Target: Diphthamide biosynthesis protein 3 (the sequence may be one domain of it).

Target sequence: MPVSFYDEIELEDMSYDDEKDVFHYPCPCGDRFEITRQQLKDAEDVARCPSCSLIIRVVFDPIDFEDGDEDEAPVNTIDVASQAVAAAA

Starting binder: SDEMMERILERRLRMVEMKMKPLKERKHMLHAMLAHPSLAGMRRMMLERELMMVMMMIRPLVKIKMRLRRMLRRVRKRIRRARRRALNQ

Backbone model:
């Protein structure tokens, strides 16, 4: 049974708030859907609006948040968001 | 060569993104239409069905895009390693 997602969007289409470490996407209620970097790292893929009951599914590449053989460089998850914003434009 | 493969993957990624662009634009338009409170009844249901169909068309393209991004990351890693070996000569 499908969950009643308002939309299914790519992480690259979300805006990143560096101060709060959270990704945002516009909600039809006038607020924004939110999902934190930590939630994505924990494999959560549901962004929720703080003002209404709408939810969206976030599509992203889990490898950007997994500990692999890559170096512990500063915040490579930001690279995914930055790349997504550039590509969407 | 890996440099050739990088260009091929970048071209294919741009092609997938070009196919996705009109679908995402249509999705955004449908969301905007469905946001109007005057839209009701059968017309709303028809637009909701079209929105679901557009989202279903986008989903496989997103999967292809994610695969291409992973392949591109691997090729770029090989290029970096080859450059390091050349500098050690």
């Amino acid at each position: 049974m499908p969950v009643s997602f308002y939309d299914e969007i790519e992480l690259e289409d979300m805006s990143y708030d560096d101060e709060k470490d959270v990704f945002h996407y516009p909600c039809p209620c006038g607020d924004r859907f939110e999902i934190t970097r930590q939630q994505l790292k924990d494999a959560e893929d549901v962004a929720r609006c703080p003002s209404c009951s709408l939810i969206i599914r976030v599509v992203f590449d889990p490898i950007d948040f997994e500990d692999g053989d890559e170096d512990e460089a500063p915040v490579n998850t930001i690279d995914v968001a930055s790349q997504a914003v550039a590509a969407a434009a | 060569s890996d440099e050739m493969m990088e260009r091929i993957l970048e071209r294919r990624l741009r092609m997938v993104e070009m196919k996705m662009k009109p679908l995402k634009e249509r999705k955004h338009m449908l969301h905007a239409m469905l946001a109007h409170p005057s839209l009701a009844g059968m017309r709303r249901m028809m637009l909701e069905r079209e929105l679901m169909m557009v989202m279903m068309m986008i989903r496989p393209l997103v999967k292809i895009k994610m695969r291409l991004r992973r392949m591109l990351r691997r090729v770029r890693k090989r290029i970096r390693r080859a450059r390091r070996r050349a500098l050690n000569q």

Everything below about structure and binding is computed from models, and none of it has been tested at the bench.

## Step 1: E17→R

The starting binder is the first reference. Its E17, on helix 1, sits close to the target's E12, so two negative charges face each other. The substitution puts a positive side chain there instead.

Honestly, the E17→R mutant looks like a wash in the predictions, and the reference stays as it is. R17 does form a salt bridge with E12 in the model, and the binder shifts somewhat on the target. Replacing a repulsion with an attraction would normally be expected to help, and the contacts don't show why it doesn't.

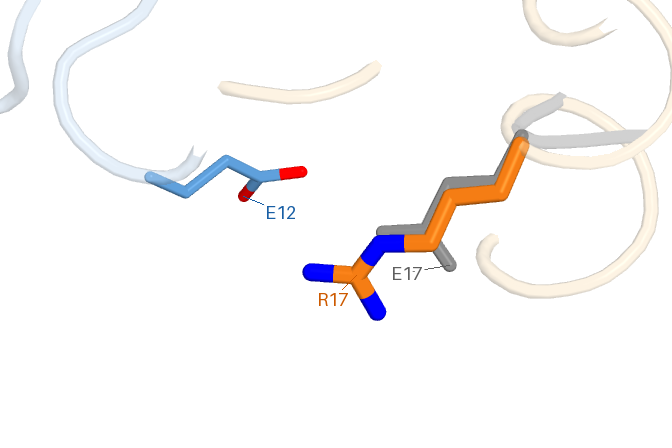
Close-up of E17→R near the target's E12, with the old side chain in gray, the new one in orange and the target residue in blue. Each close-up shows one of several predicted models, with close polar atoms joined by dashes; the text follows the consensus of the predictions, so the two can differ.

## Step 2: K24→E

K24 is also on helix 1, where it makes salt bridges with two acidic target residues, E10 and D13. The substitution reverses its charge.

The predicted effect of K24→E on binding is strongly detrimental, so K24 is kept. The model no longer settles on a trustworthy pose, which leaves no new contacts to read. The likely reason is charge: a glutamate here would repel the same acidic residues that the lysine attracts.

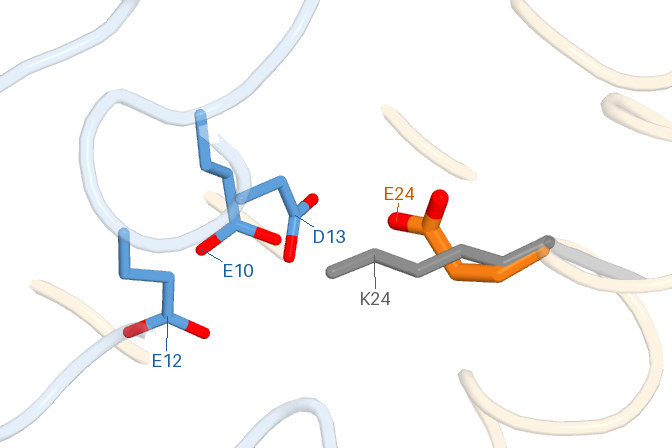
Close-up of K24→E, with the target's E10, E12 and D13.

## Step 3: A40→S

A40 lies in the loop between the helices and has no steady contact with the target. Serine is similar in size but polar.

With the reference as the baseline, A40→S is predicted to keep affinity for the target at about the same level, and it is not carried forward. S40 doesn't touch the target either. The pose shifts, and R12, K19 and I64 of the binder pick up contacts with V85, A88 and A84 near the target's C-terminal end, with no visible benefit. A small change away from the interface would be expected to matter little.

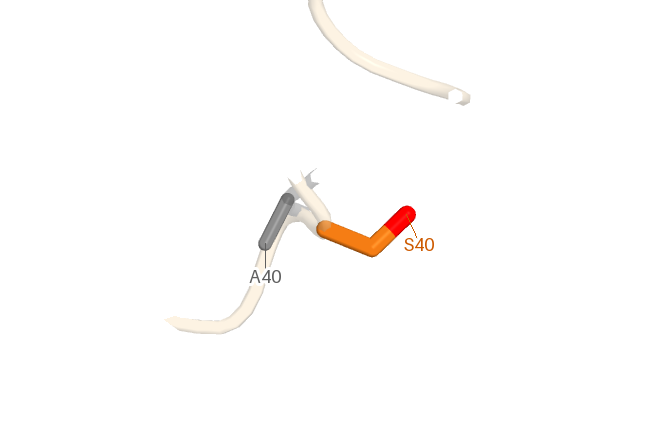
Close-up of A40→S, where no target residue is close enough to be drawn.

## Step 4: H31→F, K65→Q, R73→E

Three interface positions change together. On helix 1, H31 hydrogen-bonds with the target's Y6 and D7 and lies against both. On helix 2, K65 makes salt bridges with E10 and E12, while R73 pairs with D64 and rests on I63.

Honestly, this triple mutant looks like a large step backward by prediction, and the reference is unchanged. No reliable pose comes out, so the new side chains can't be assigned contacts. Together the substitutions remove two positive charges and add a negative one opposite an acidic surface, which probably hurts, but the share of each is unknown.

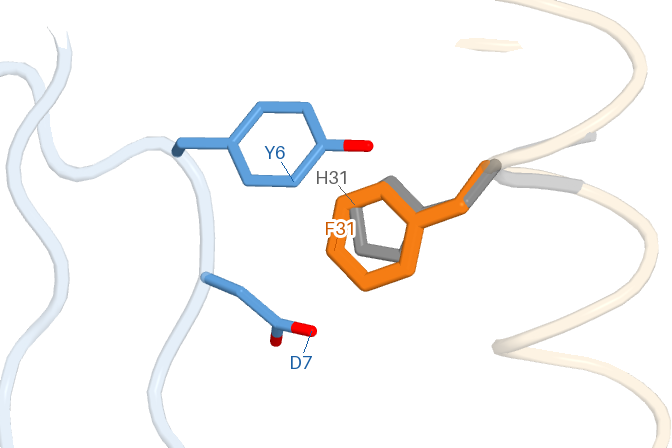
Close-up of H31→F, with the target's Y6 and D7.

## Step 5: R70→Q, R73→A, K77→A

All three residues are on helix 2. R70 makes a salt bridge with the target's D61, R73 pairs with D64 and rests on I63, and K77 only just reaches D69.

The predicted effect of this combination on binding is detrimental, so none of it is kept. Q70 still hydrogen-bonds with D61, but A73 loses steady contact altogether. A77 now lies against E70, and M71 gains a contact with V80 as the pose shifts. Three positive charges are gone at once, a plausible cause of the loss, though the step can't say which one matters most.

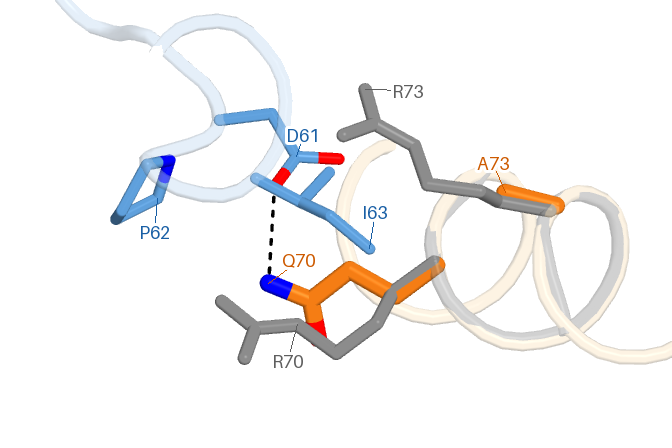
Close-up of R70→Q and R73→A, with the target's D61, P62 and I63.

## Step 6: R59→K

R59, on helix 2, makes a salt bridge with the target's E8 while sitting close to R57, a like charge. Lysine keeps the positive charge in a different shape.

With the reference as the baseline, R59→K is predicted to hold affinity for the target about level, and R59 stays. K59 keeps the salt bridge with E8, and after a shift in pose M66 also touches V59. The preserved charge probably explains the small effect.

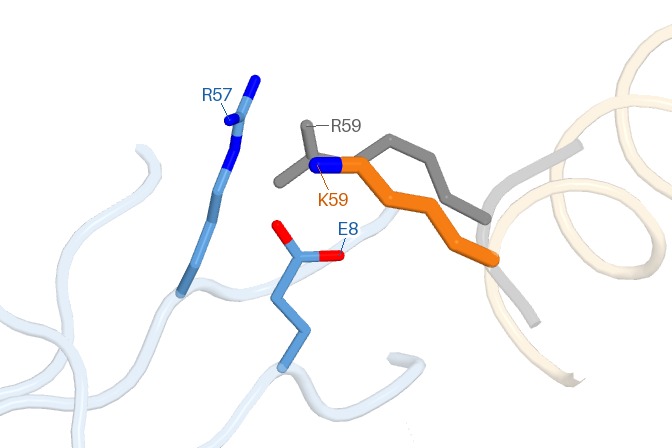
Close-up of R59→K, with the target's E8 and R57.

## Step 7: M66→F

M66 sits on helix 2 and rests against the target's D61. The substitution swaps a flexible hydrophobic side chain for a rigid aromatic one.

Honestly, the M66→F mutant looks like an improvement in the predictions, and it becomes the new reference. F66 now reaches V59 and F60 as well as D61, although V62 of the binder gives up its own contact with V59. The likely gain is the broader hydrophobic contact, including an aromatic neighbor in F60.

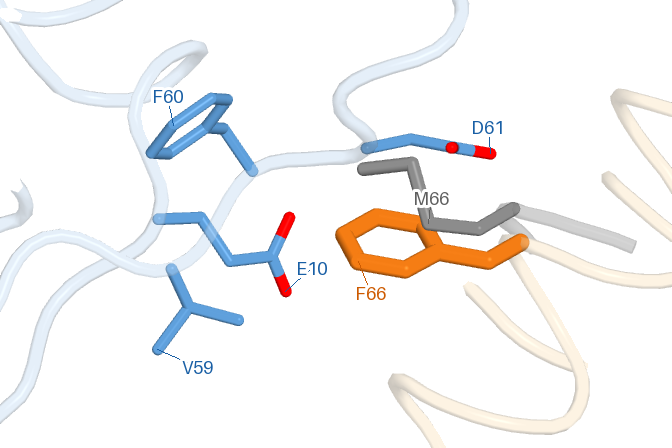
Close-up of M66→F, with the target's E10, V59, F60 and D61.

## Step 8: L87→Q

L87 is near the end of helix 2 and makes no steady contact with the target. Glutamine replaces a greasy side chain with a polar one.

The predicted effect of L87→Q on binding is neutral, and the reference, now carrying F66, stands. Q87 doesn't touch the target either, though the pose shifts a little. With no contact to lose or gain, a flat result is what one would expect.

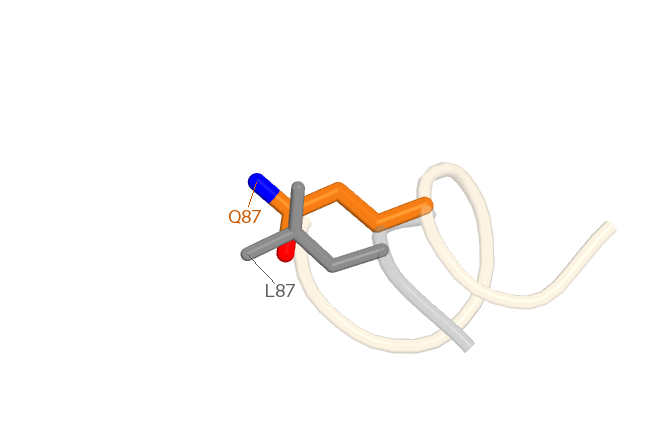
Close-up of L87→Q, where no target residue is close enough to be drawn.

## Step 9: H31→S, R69→D, K77→R

H31 again hydrogen-bonds with the target's Y6 and D7 and lies against them. On helix 2, R69 makes a salt bridge with D64, and K77 in the current reference makes one with D69, plus a hydrogen bond to that residue's backbone.

With the reference as the baseline, this triple mutant is predicted to lower affinity for the target sharply, and it is dropped. The model finds no dependable pose. K77→R keeps its charge, so the shortened side chain at 31 and the reversed charge at 69 are the likelier culprits, but nothing here separates them.

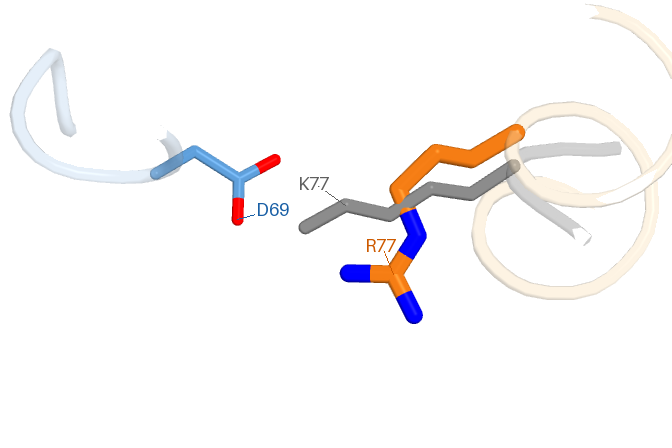
Close-up of K77→R, with the target's D69.

## Step 10: R73→K

In the current reference, R73 rests on the target's I63 and hydrogen-bonds to its backbone. Lysine keeps the charge but has a different head group.

Honestly, the R73→K mutant looks like a step backward, as far as the predictions go, and R73 stays. K73 leaves I63 and makes a salt bridge with E66 instead, while R69 gains one with D61. The new salt bridges apparently don't make up for the lost contacts at I63, so charge alone may not be enough here.

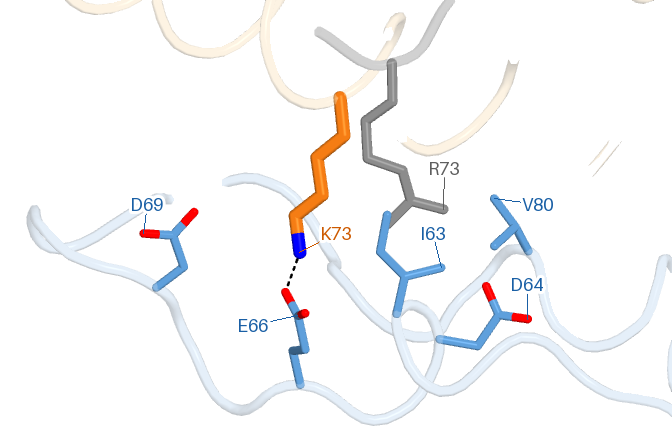
Close-up of R73→K, with the target's I63, D64, E66, D69 and V80.

## Step 11: E17→D

E17 still faces the target's E12, like charge to like charge. Aspartate keeps the negative charge on a shorter side chain.

The predicted effect of E17→D on binding is neutral, and the reference is unchanged. D17 remains close to E12, and R73 loses its contact with I63 without an evident cost. The charge pattern at position 17 is the same as before, which probably accounts for the small effect.

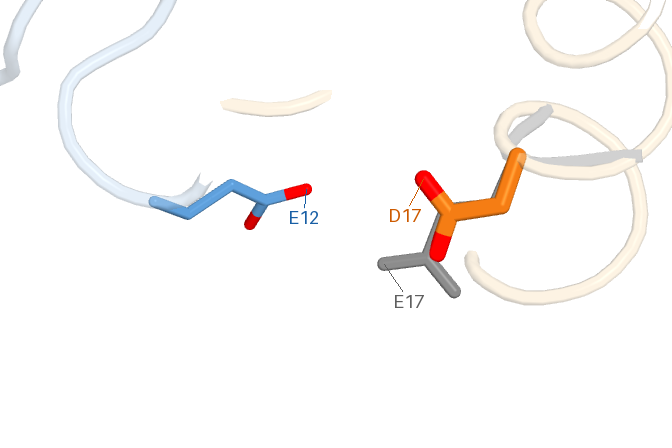
Close-up of E17→D, with the target's E12.

## Step 12: K65→L

K65, on helix 2, makes salt bridges with the target's E10 and E12. Leucine removes the charge and leaves a purely hydrophobic side chain.

With the reference as the baseline, K65→L is predicted to lower affinity for the target by a wide margin, so K65 is retained. L65 has no steady contact. As the pose shifts, R69 trades D64 for E12, R73 leaves I63, and M5 and I64 touch T77 and A87. The likely reason is that leucine can't answer two acidic residues.

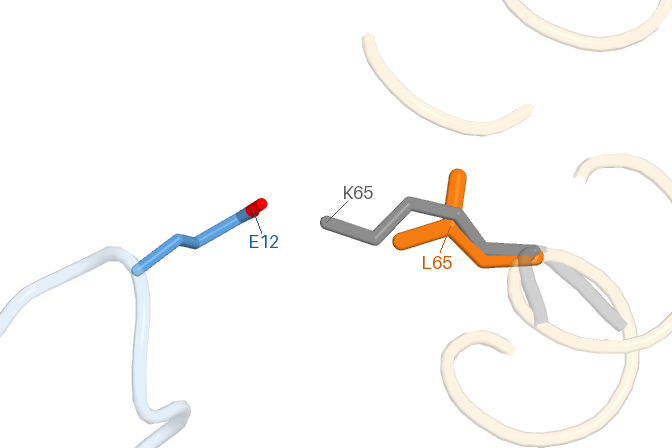
Close-up of K65→L, with the target's E12.

## Step 13: M20→A, R67→M, R74→P

M20, on helix 1, only just reaches the target's E10. R67 and R74, on helix 2, have no steady contact with the target.

Honestly, this triple mutant looks like an improvement by prediction, and all three substitutions join F66 in the new reference. None of the new side chains touches the target. Instead, the pose shifts: R69 exchanges its salt bridge with D64 for one with E12, and R81 gains one with D71. The added R81 contact may help, but the step doesn't show which substitution is responsible. P74 is a surprise, since proline usually disfavors helices.

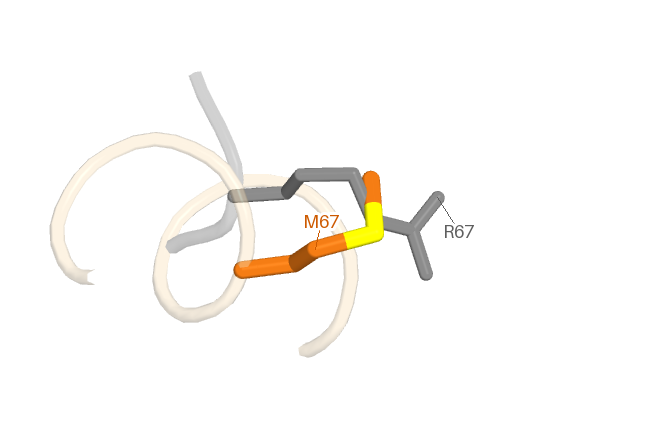
Close-up of R67→M, where no target residue is close enough to be drawn.

## Step 14: H31→R, R70→H, R73→F

H31 holds its usual contacts with the target's Y6 and D7. R70 makes a salt bridge with D61 and rests on I63, which R73 also touches.

The predicted effect of this combination on binding is strongly detrimental, and the reference stays. Yet many contacts survive: R31 pairs with D7 and still touches Y6, H70 hydrogen-bonds with D61, and F73 rests on I63. Elsewhere, K27 and M55 lose contacts with D7 and E8, and R69 swaps E12 for D61. The contacts don't fully explain so large a drop, and the three substitutions can't be told apart.

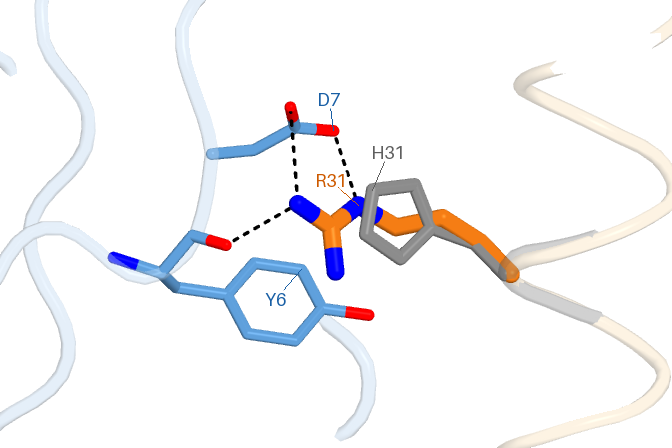
Close-up of H31→R, with the target's Y6 and D7.

## Step 15: R69→E, R81→E, R84→E

Three arginines on helix 2 become glutamates. R69 makes a salt bridge with the target's E12 and R81 one with D71, while R84 has no steady contact.

With the reference as the baseline, the triple mutant is predicted to lower affinity for the target greatly, and it is set aside. E69 now faces E12 as a like charge, and E81 and E84 touch nothing steadily. Losing two salt bridges and adding negative charge near an acidic surface is the probable cause, with the shares unresolved.

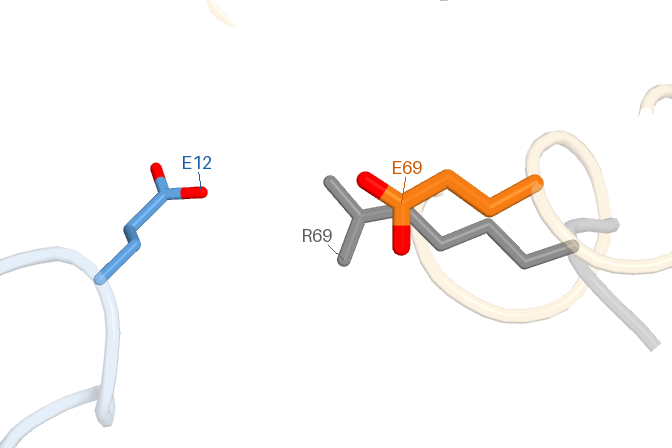
Close-up of R69→E, with the target's E12.

## Step 16: K27→R

K27, on helix 1, makes a salt bridge with the target's D7, lies against it, and hydrogen-bonds to the backbone of E8. Arginine has the same charge and a bulkier head group.

Honestly, the K27→R mutant looks like a large step backward in the predictions, and K27 remains. R27 turns to D13 for a salt bridge and gives up D7 and E8, and M55 loses its contact with E8. The larger head group probably doesn't suit this spot.

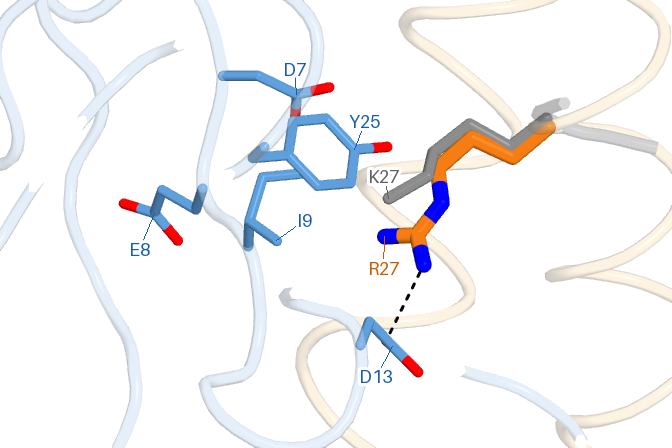
Close-up of K27→R, with the target's D7, E8, I9, D13 and Y25.

## The final design

The overall best is the reference from step 13, which carries M20→A, M66→F, R67→M and R74→P. It is predicted to bind far better than the starting binder.

Final binder: SDEMMERILERRLRMVEMKAKPLKERKHMLHAMLAHPSLAGMRRMMLERELMMVMMMIRPLVKIKFMLRRMLRPVRKRIRRARRRALNQ

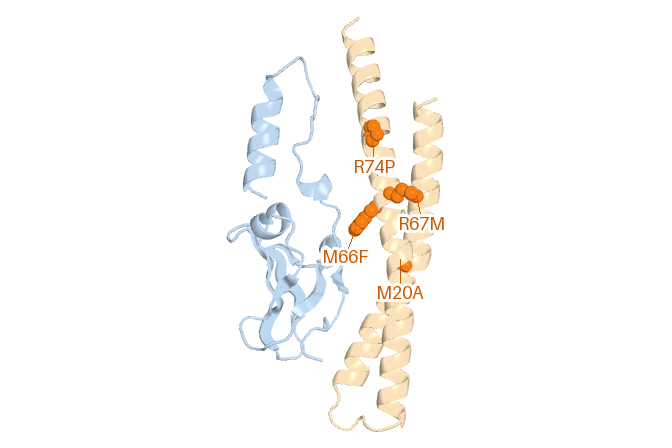
The whole final complex, with the target in pale blue, the binder in pale orange and the side chains that differ from the start as orange spheres.

## What this target wants from a binder

The target presents an acidic surface with a small hydrophobic patch, and the predictions favor a binder that answers both. Positive charge matters most clearly at K24 and K65, where single substitutions that remove it are costly. At K27 charge isn't enough: lysine is favored over arginine. Position 59 accepts either.

At position 66, a phenylalanine against V59, F60 and D61 is favored over methionine. At position 73, arginine is favored over lysine, and alanine, glutamate and phenylalanine appear only in losing combinations. Its contact with I63 can't be the whole story, since E17→D loses it at no evident cost.

Other lessons are less certain. H31, R69, R70 and R81 are best left alone, but their replacements were only tried in groups. Position 17 tolerates either charge, and A40 and L87, away from the interface, tolerate a polar side chain. The gain from M20→A, R67→M and R74→P belongs to the set. The main thing to avoid is new negative charge facing the target's acidic residues.